Side-chain substitutions in a minibinder against mRNA interferase

The target was mRNA interferase: MAAKYAPERGDIVWLTFDPQAGHEQAGRRPALVLSPKAYNAKTSLALICPITSQTKGYPFEVALPNGHVNGVILADQVRNLDWTARRAEKISSVSDEVLSEVLAKLSALM

The starting minibinder was: PTVPEALAEELRRARENPDVLRSPRFLRLLRLARRAAERADRGELEVEEDEEGVIVPPMTERQFTAFILRNLVLPNLQ

Co-folded model of the target and the binder:
Amino acid sequence: MAAKYAPERGDIVWLTFDPQAGHEQAGRRPALVLSPKAYNAKTSLALICPITSQTKGYPFEVALPNGHVNGVILADQVRNLDWTARRAEKISSVSDEVLSEVLAKLSALM
Amino acid sequence: PTVPEALAEELRRARENPDVLRSPRFLRLLRLARRAAERADRGELEVEEDEEGVIVPPMTERQFTAFILRNLVLPNLQ
């Protein structure tokens, strides 16, 4: 079997986020992976924050630099999802600075 | 012990030794917690106990997510 992708902390991935019928985007949404690859690969789960272009200016939004995916990371909307069932596909990775900002905002919420 | 207590200990150990995430004990505790979260989200709030006397309290998916986040992802806060 060829080596298969598993999400790593800091990856931005496409996920099938909602069960959808007839939706134009077919339910694919970008998300930032927070949990380490060892957890993700072994459990088929990943902790993620969704990414949206619908910026509202809330304090827990973390801006992405211009790149493959644009918008904000919603640091307060962490979910623990089955990434294999949601057909995760890597898009890119964030910088250590962006990841640190997300983790800092999450720490403030805990 | 409860599942959250036992799982938290395993997750803290996993920060230093990722092989913990492959252990049968960790995987069993995680499965118990996942099942408890699914039941709690449906409103099934019974406390369960496994064969070893480990208590399985209800814990919503949101609470379970926060628990994994605190114990595996975020820096150790002390």
């Amino acid at each position: 079997m060829a080596a298969k992708y598993a999400p790593e902390r800091g990856d931005i991935v496409w996920l099938t986020f909602d069960p959808q019928a007839g939706h134009e985007q077919a339910g694919r949404r970008p998300a930032l992976v927070l949990s380490p690859k060892a957890y993700n690969a072994k459990t088929s789960l990943a902790l993620i924050c969704p990414i949206t272009s619908q910026t509202k200016g809330y304090p827990f939004e973390v801006a992405l630099p211009n790149g493959h995916v644009n918008g904000v990371i919603l640091a307060d909307q962490v979910r623990n999802l089955d990434w294999t069932a949601r057909r995760a596909e890597k898009i890119s990775s964030v910088s250590d600075e962006v990841l640190s900002e997300v983790l800092a905002k999450l720490s403030a919420l805990m | 012990p409860t599942v959250p207590e036992a799982l938290a200990e395993e997750l803290r150990r996993a920060r230093e030794n990722p092989d913990v995430l492959r252990s049968p004990r960790f995987l069993r505790l995680l499965r118990l917690a996942r099942r408890a979260a699914e039941r709690a989200d449906r409103g099934e709030l019974e406390v369960e106990e496994d064969e070893e006397g480990v208590i399985v309290p209800p814990m919503t998916e949101r609470q379970f997510t926060a628990f994994i986040l605190r114990n595996l992802v975020l820096p150790n806060l002390q």

All structures and binding effects described here were predicted by computation, and none was measured.

The first design changed Leu21 to Phe, in the binder's second helix, and produced tighter predicted binding. Leucine had rested against target Ala38 and Tyr39. Phenylalanine kept both and also reached Lys42, suggesting that the larger ring covered more of this helical surface. The design became the baseline, on which substitutions were made and judged until a better one replaced it.

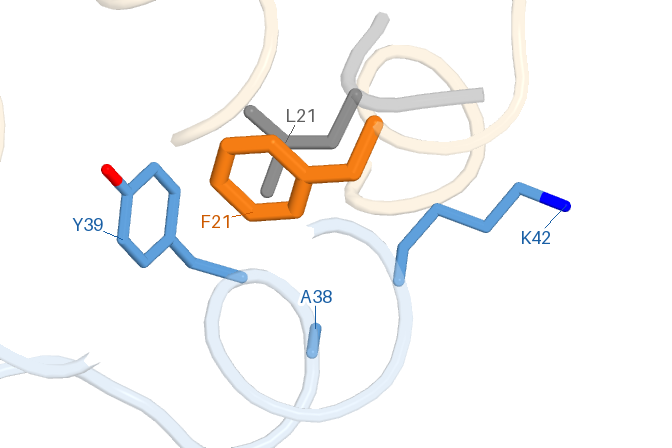
Leu21 to Phe beside target Ala38, Tyr39 and Lys42, with the old side chain gray, the new one orange and target residues blue. The close-ups each come from a single predicted structure, whose polar contacts are dashed; a bond that most other predictions lack is treated as absent in the text.

With Phe21 to Asp, the binder ranked far below the baseline in predicted binding. No reliable bound arrangement emerged. A short, charged side chain was presumably a poor replacement for a ring lying against target Ala38, Tyr39 and Lys42. Phe21 stayed.

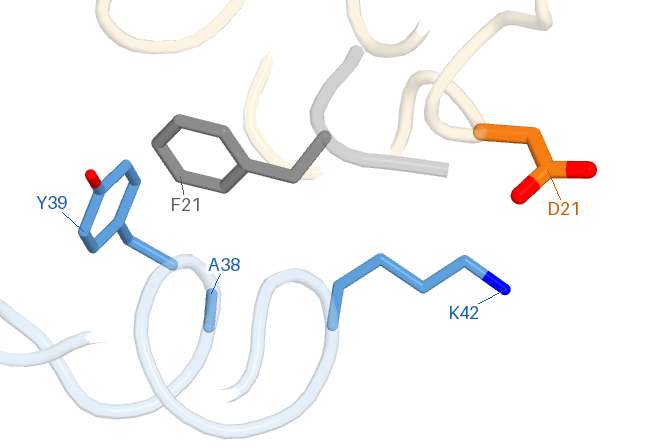
Phe21 to Asp, with the variant laid onto the earlier pose beside target Ala38, Tyr39 and Lys42.

Leu77 to Ser, in the binder's terminal loop, kept computed affinity about the same. Leucine had touched target Ser107, whereas serine found no lasting partner, so this contact appeared dispensable. The baseline kept leucine.

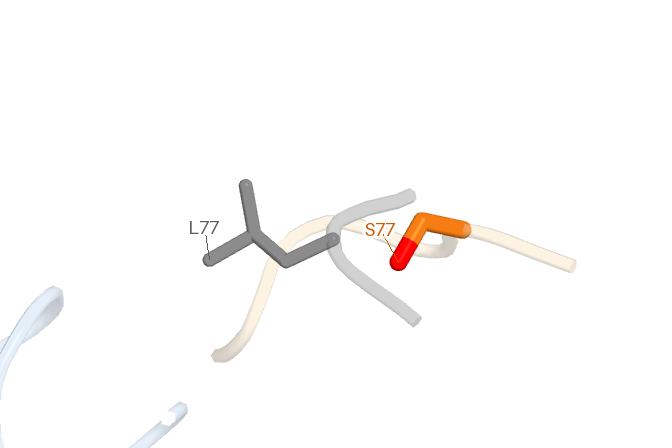
Leu77 to Ser, with the old binder laid onto the new pose and no target residue near enough to draw.

Against the baseline, Leu72 to Val in the fourth helix was predicted to make a poorer binder. Valine still met target Pro36 and Tyr39, and binder Ile68 gained contact with Tyr39, but binder Thr65 and Leu74 lost target Arg79 and Leu106, respectively. The shorter, branched side chain may have changed how the helix sat, and it was not retained.

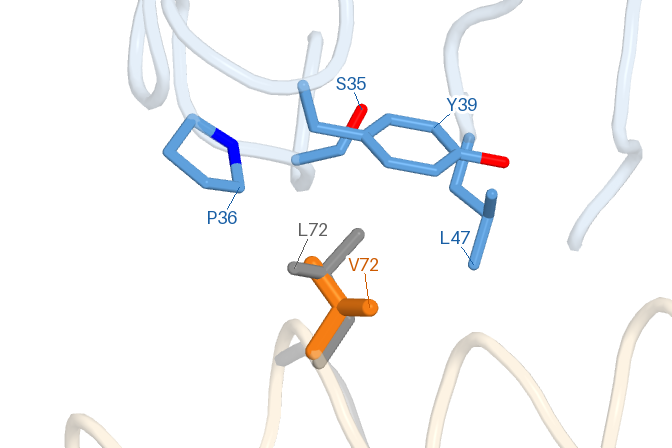
Leu72 to Val beside target Ser35, Pro36, Tyr39 and Leu47.

What Arg70 to Lys produced, in the same helix, was essentially unaltered predicted binding. Arginine had only grazed target Met110. Lysine lay against it more fully and preserved the positive charge, with no evident benefit. Arg70 remained.

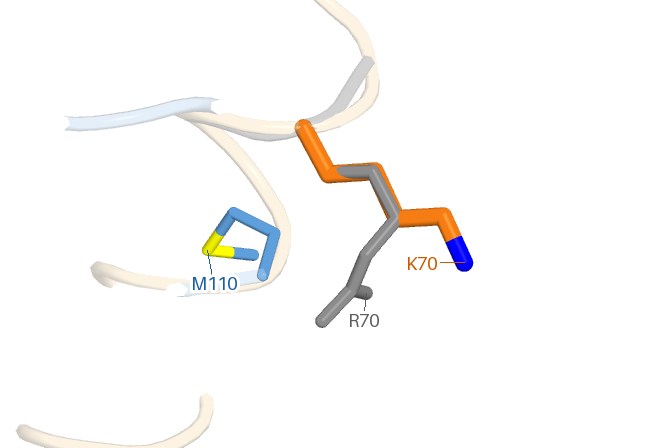
Arg70 to Lys beside target Met110.

With Val73 to Ser, at the end of the fourth helix, modelled binding fell far below the baseline. Valine had nestled against target Leu34 and Ser35, while serine held no steady contact, and binder Leu74 lost target Leu106. A new salt bridge from binder Glu61 to target Arg79 did not compensate, nor did contact between binder Ile68 and target Tyr39. The site seemed to need nonpolar bulk, and valine stayed.

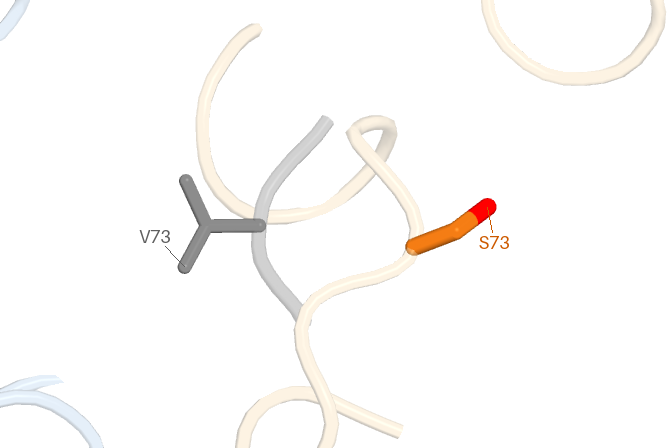
Val73 to Ser, with the old binder laid onto the new pose and no target residue near enough to draw.

Thr65 to Trp, earlier in that helix, lowered predicted affinity sharply. Threonine had fitted against target Val78, Arg79 and Asn80, but tryptophan retained only Val78. The indole was probably too bulky to sit where this target loop runs into a strand. The substitution was dropped.

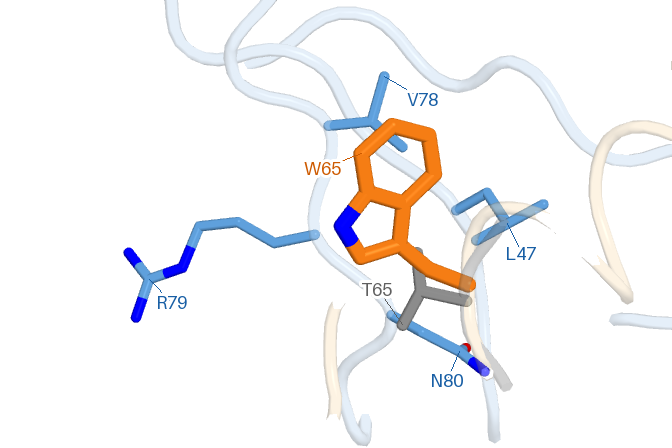
Thr65 to Trp beside target Leu47, Val78, Arg79 and Asn80.

Relative to the baseline, Glu61 to Tyr, also in the fourth helix, was predicted to leave a poorer binder. Glutamate had scarcely reached target Asn80, whereas tyrosine leaned on it and hydrogen bonded to its backbone. However, binder Thr65 lost target Arg79, so the local gain may have cost a better fit nearby. Glu61 was kept.

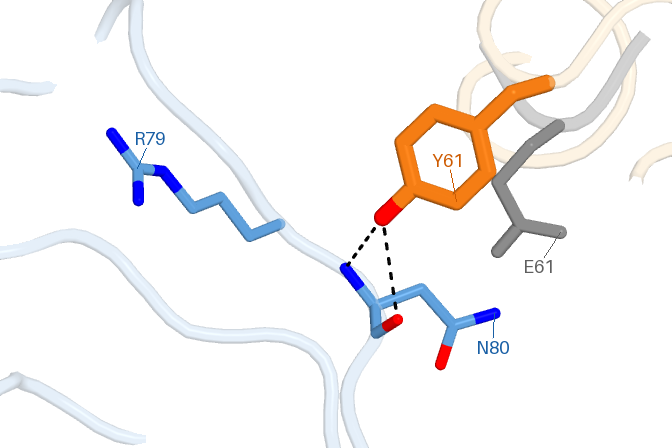
Glu61 to Tyr beside target Arg79 and Asn80.

Phe26 to Tyr, in the third helix, produced far weaker predicted binding. Phenylalanine had lain against target Tyr39, and the variant could not be placed on the target with confidence. The added hydroxyl may have been crowded, or buried without a hydrogen-bonding partner. The baseline stood.

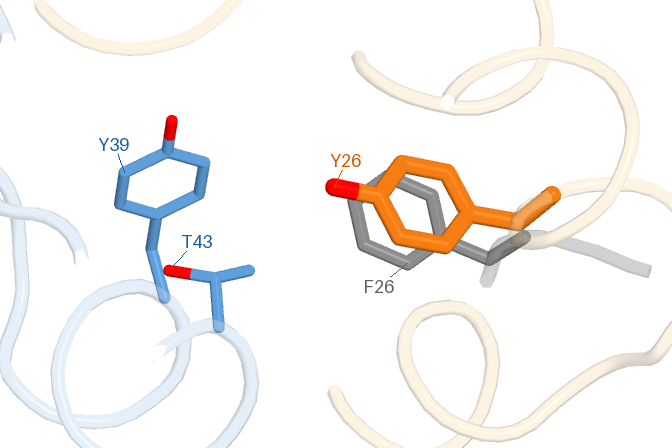
Phe26 to Tyr beside target Tyr39 and Thr43.

With Ala66 to Met, in the fourth helix, the binder ranked above the baseline in computed binding. Alanine had brushed target Met110, and methionine touched Met110 and Val78 only lightly. Meanwhile, binder Arg62 gained hydrogen bonds to the backbone of target Asp76 and Val78, so the benefit may have been partly indirect. This design became the baseline.

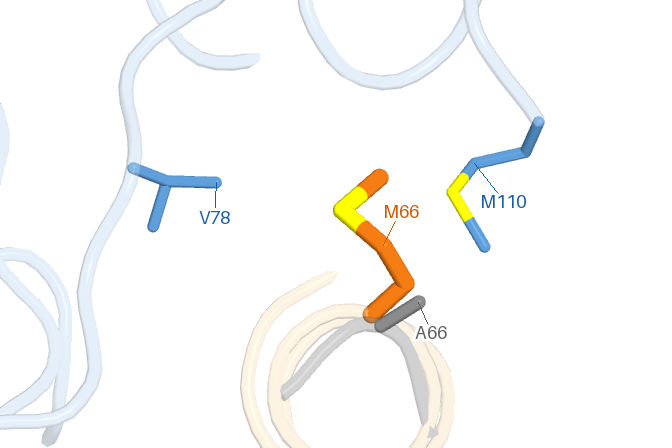
Ala66 to Met beside target Val78 and Met110.

Ile68 to Leu, in the same helix, raised predicted affinity. Leucine preserved the contact with target Leu47 and added Asn80. Elsewhere, binder Leu30 gained target Leu45, and binder Leu69 exchanged target Leu47 for Met110. Since the two isomers differ in branching, shape was the likely reason for a better fit against the target's strands. Leu68 was carried forward.

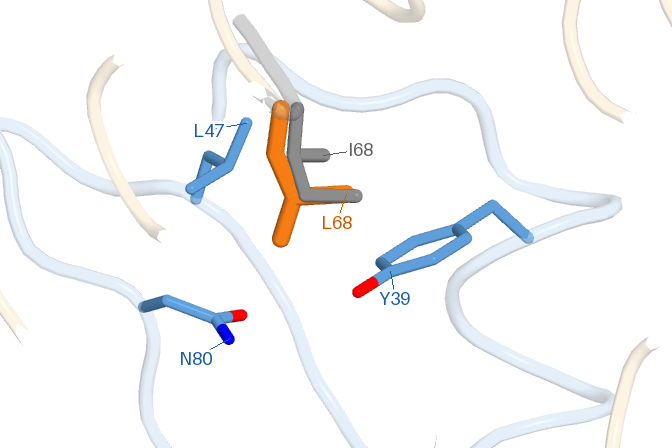
Ile68 to Leu beside target Tyr39, Leu47 and Asn80.

Against this baseline, Asn76 to Met in the terminal loop was predicted to leave binding about the same. Asparagine had lacked a stable partner, while methionine reached target Pro36. Binder Leu69 gained target Leu47 and Val78, but binder Leu74 lost target Leu106. These changes may have offset one another, and Asn76 remained.

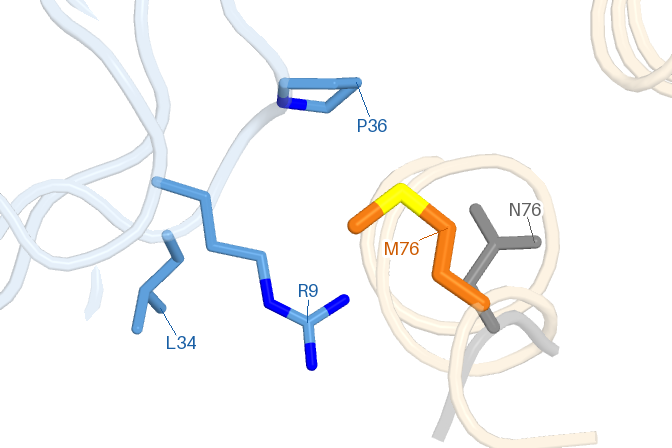
Asn76 to Met beside target Arg9, Leu34 and Pro36.

What Arg22 to Gly produced, in the second helix, was tighter modelled binding. Arginine had pressed against target Lys42, bringing like charges together. Glycine hardly touched that lysine, and binder Leu27 gained contact with target Thr43. Relief of repulsion plausibly outweighed the lost packing, and Gly22 joined the baseline.

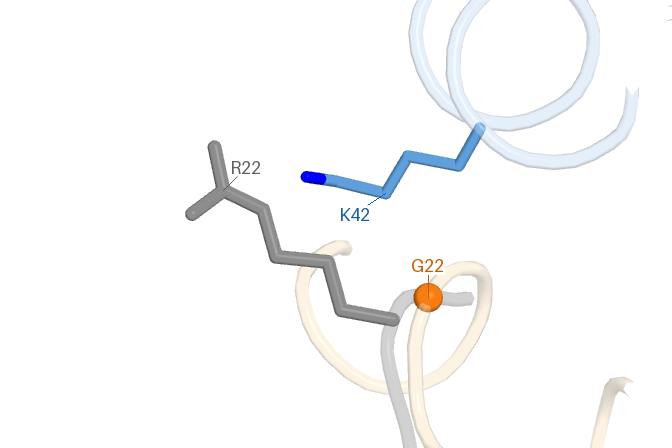
Arg22 to Gly beside target Lys42.

With Arg34 to Met, in the third helix, the binder ranked alongside the baseline in predicted binding. Both side chains lay against target Leu45, suggesting that the contact relied on arginine's hydrocarbon stem more than its charge. The substitution was not adopted.

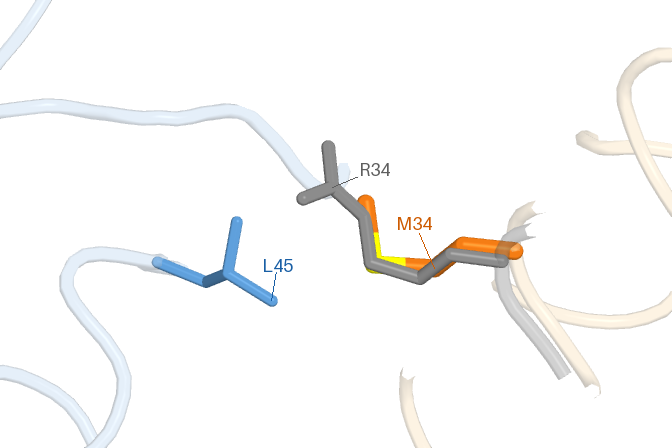
Arg34 to Met beside target Leu45.

Thr65 to Tyr, in the fourth helix, lowered computed affinity greatly. Threonine in this baseline met target Val78 and Arg79. Tyrosine kept only Val78, although binder Met66 gained target Leu109. As with tryptophan, the position appeared too confined for an aromatic ring, and threonine stayed.

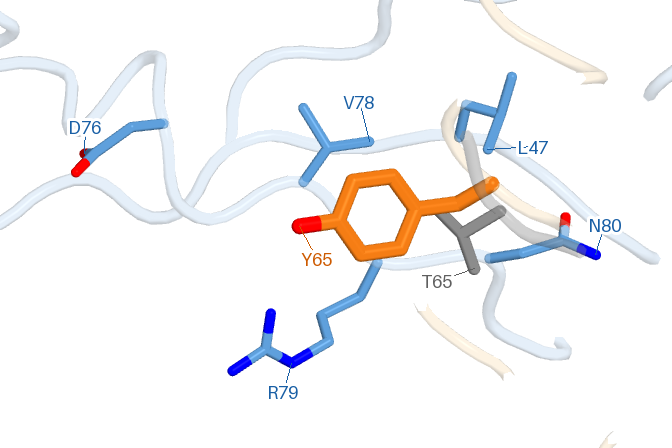
Thr65 to Tyr beside target Leu47, Asp76, Val78, Arg79 and Asn80.

Compared with the baseline, Arg70 to Tyr in the same helix was predicted to leave binding essentially unchanged. Either side chain rested on target Met110. Taken with the lysine result, this suggested that some hydrocarbon surface sufficed, whether chain or ring. Arg70 was retained.

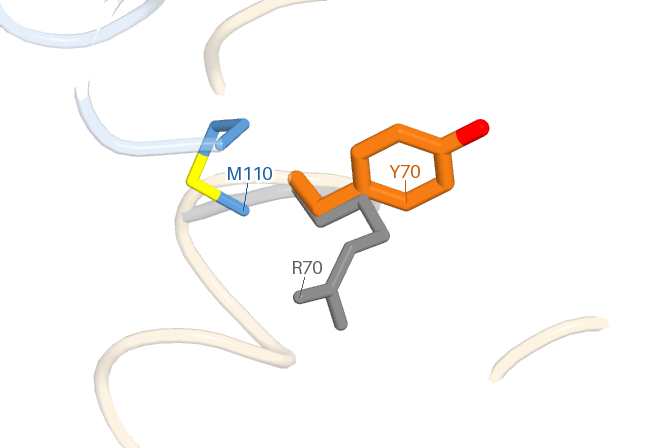
Arg70 to Tyr beside target Met110.

The best design combined Leu21 to Phe, Arg22 to Gly, Ala66 to Met and Ile68 to Leu. It ranked far above the start in predicted binding, and its interface was modelled with confidence.

Its sequence was: PTVPEALAEELRRARENPDVFGSPRFLRLLRLARRAAERADRGELEVEEDEEGVIVPPMTERQFTMFLLRNLVLPNLQ

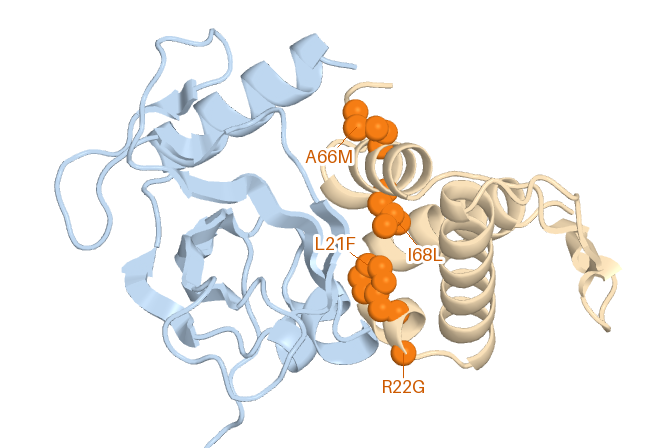
The whole final complex, with the target pale blue, the binder pale orange and side chains that differ from the start shown as orange spheres.

The predictions favored a largely nonpolar, closely fitted interface. Against the target helix bearing Ala38, Tyr39 and Lys42, they preferred phenylalanine at binder positions 21 and 26, and glycine over arginine at 22. Along the binder's fourth helix, they favored compact Thr65 against target Val78 and Arg79, Leu68 against target Leu47 and Asn80, Leu72 against target Pro36 and Tyr39, and Val73 against target Leu34. Methionine was preferred at binder position 66, where it came with hydrogen bonds from binder Arg62 to the target backbone. Binder positions 34, 70, 76 and 77 tolerated the alternatives tried.

The features to avoid in the binder, by these predictions, were aspartate at 21, a positive charge at 22 beside target Lys42, tyrosine at 26 or 61, a large aromatic ring at 65, a shortened side chain at 72 and a small polar one at 73.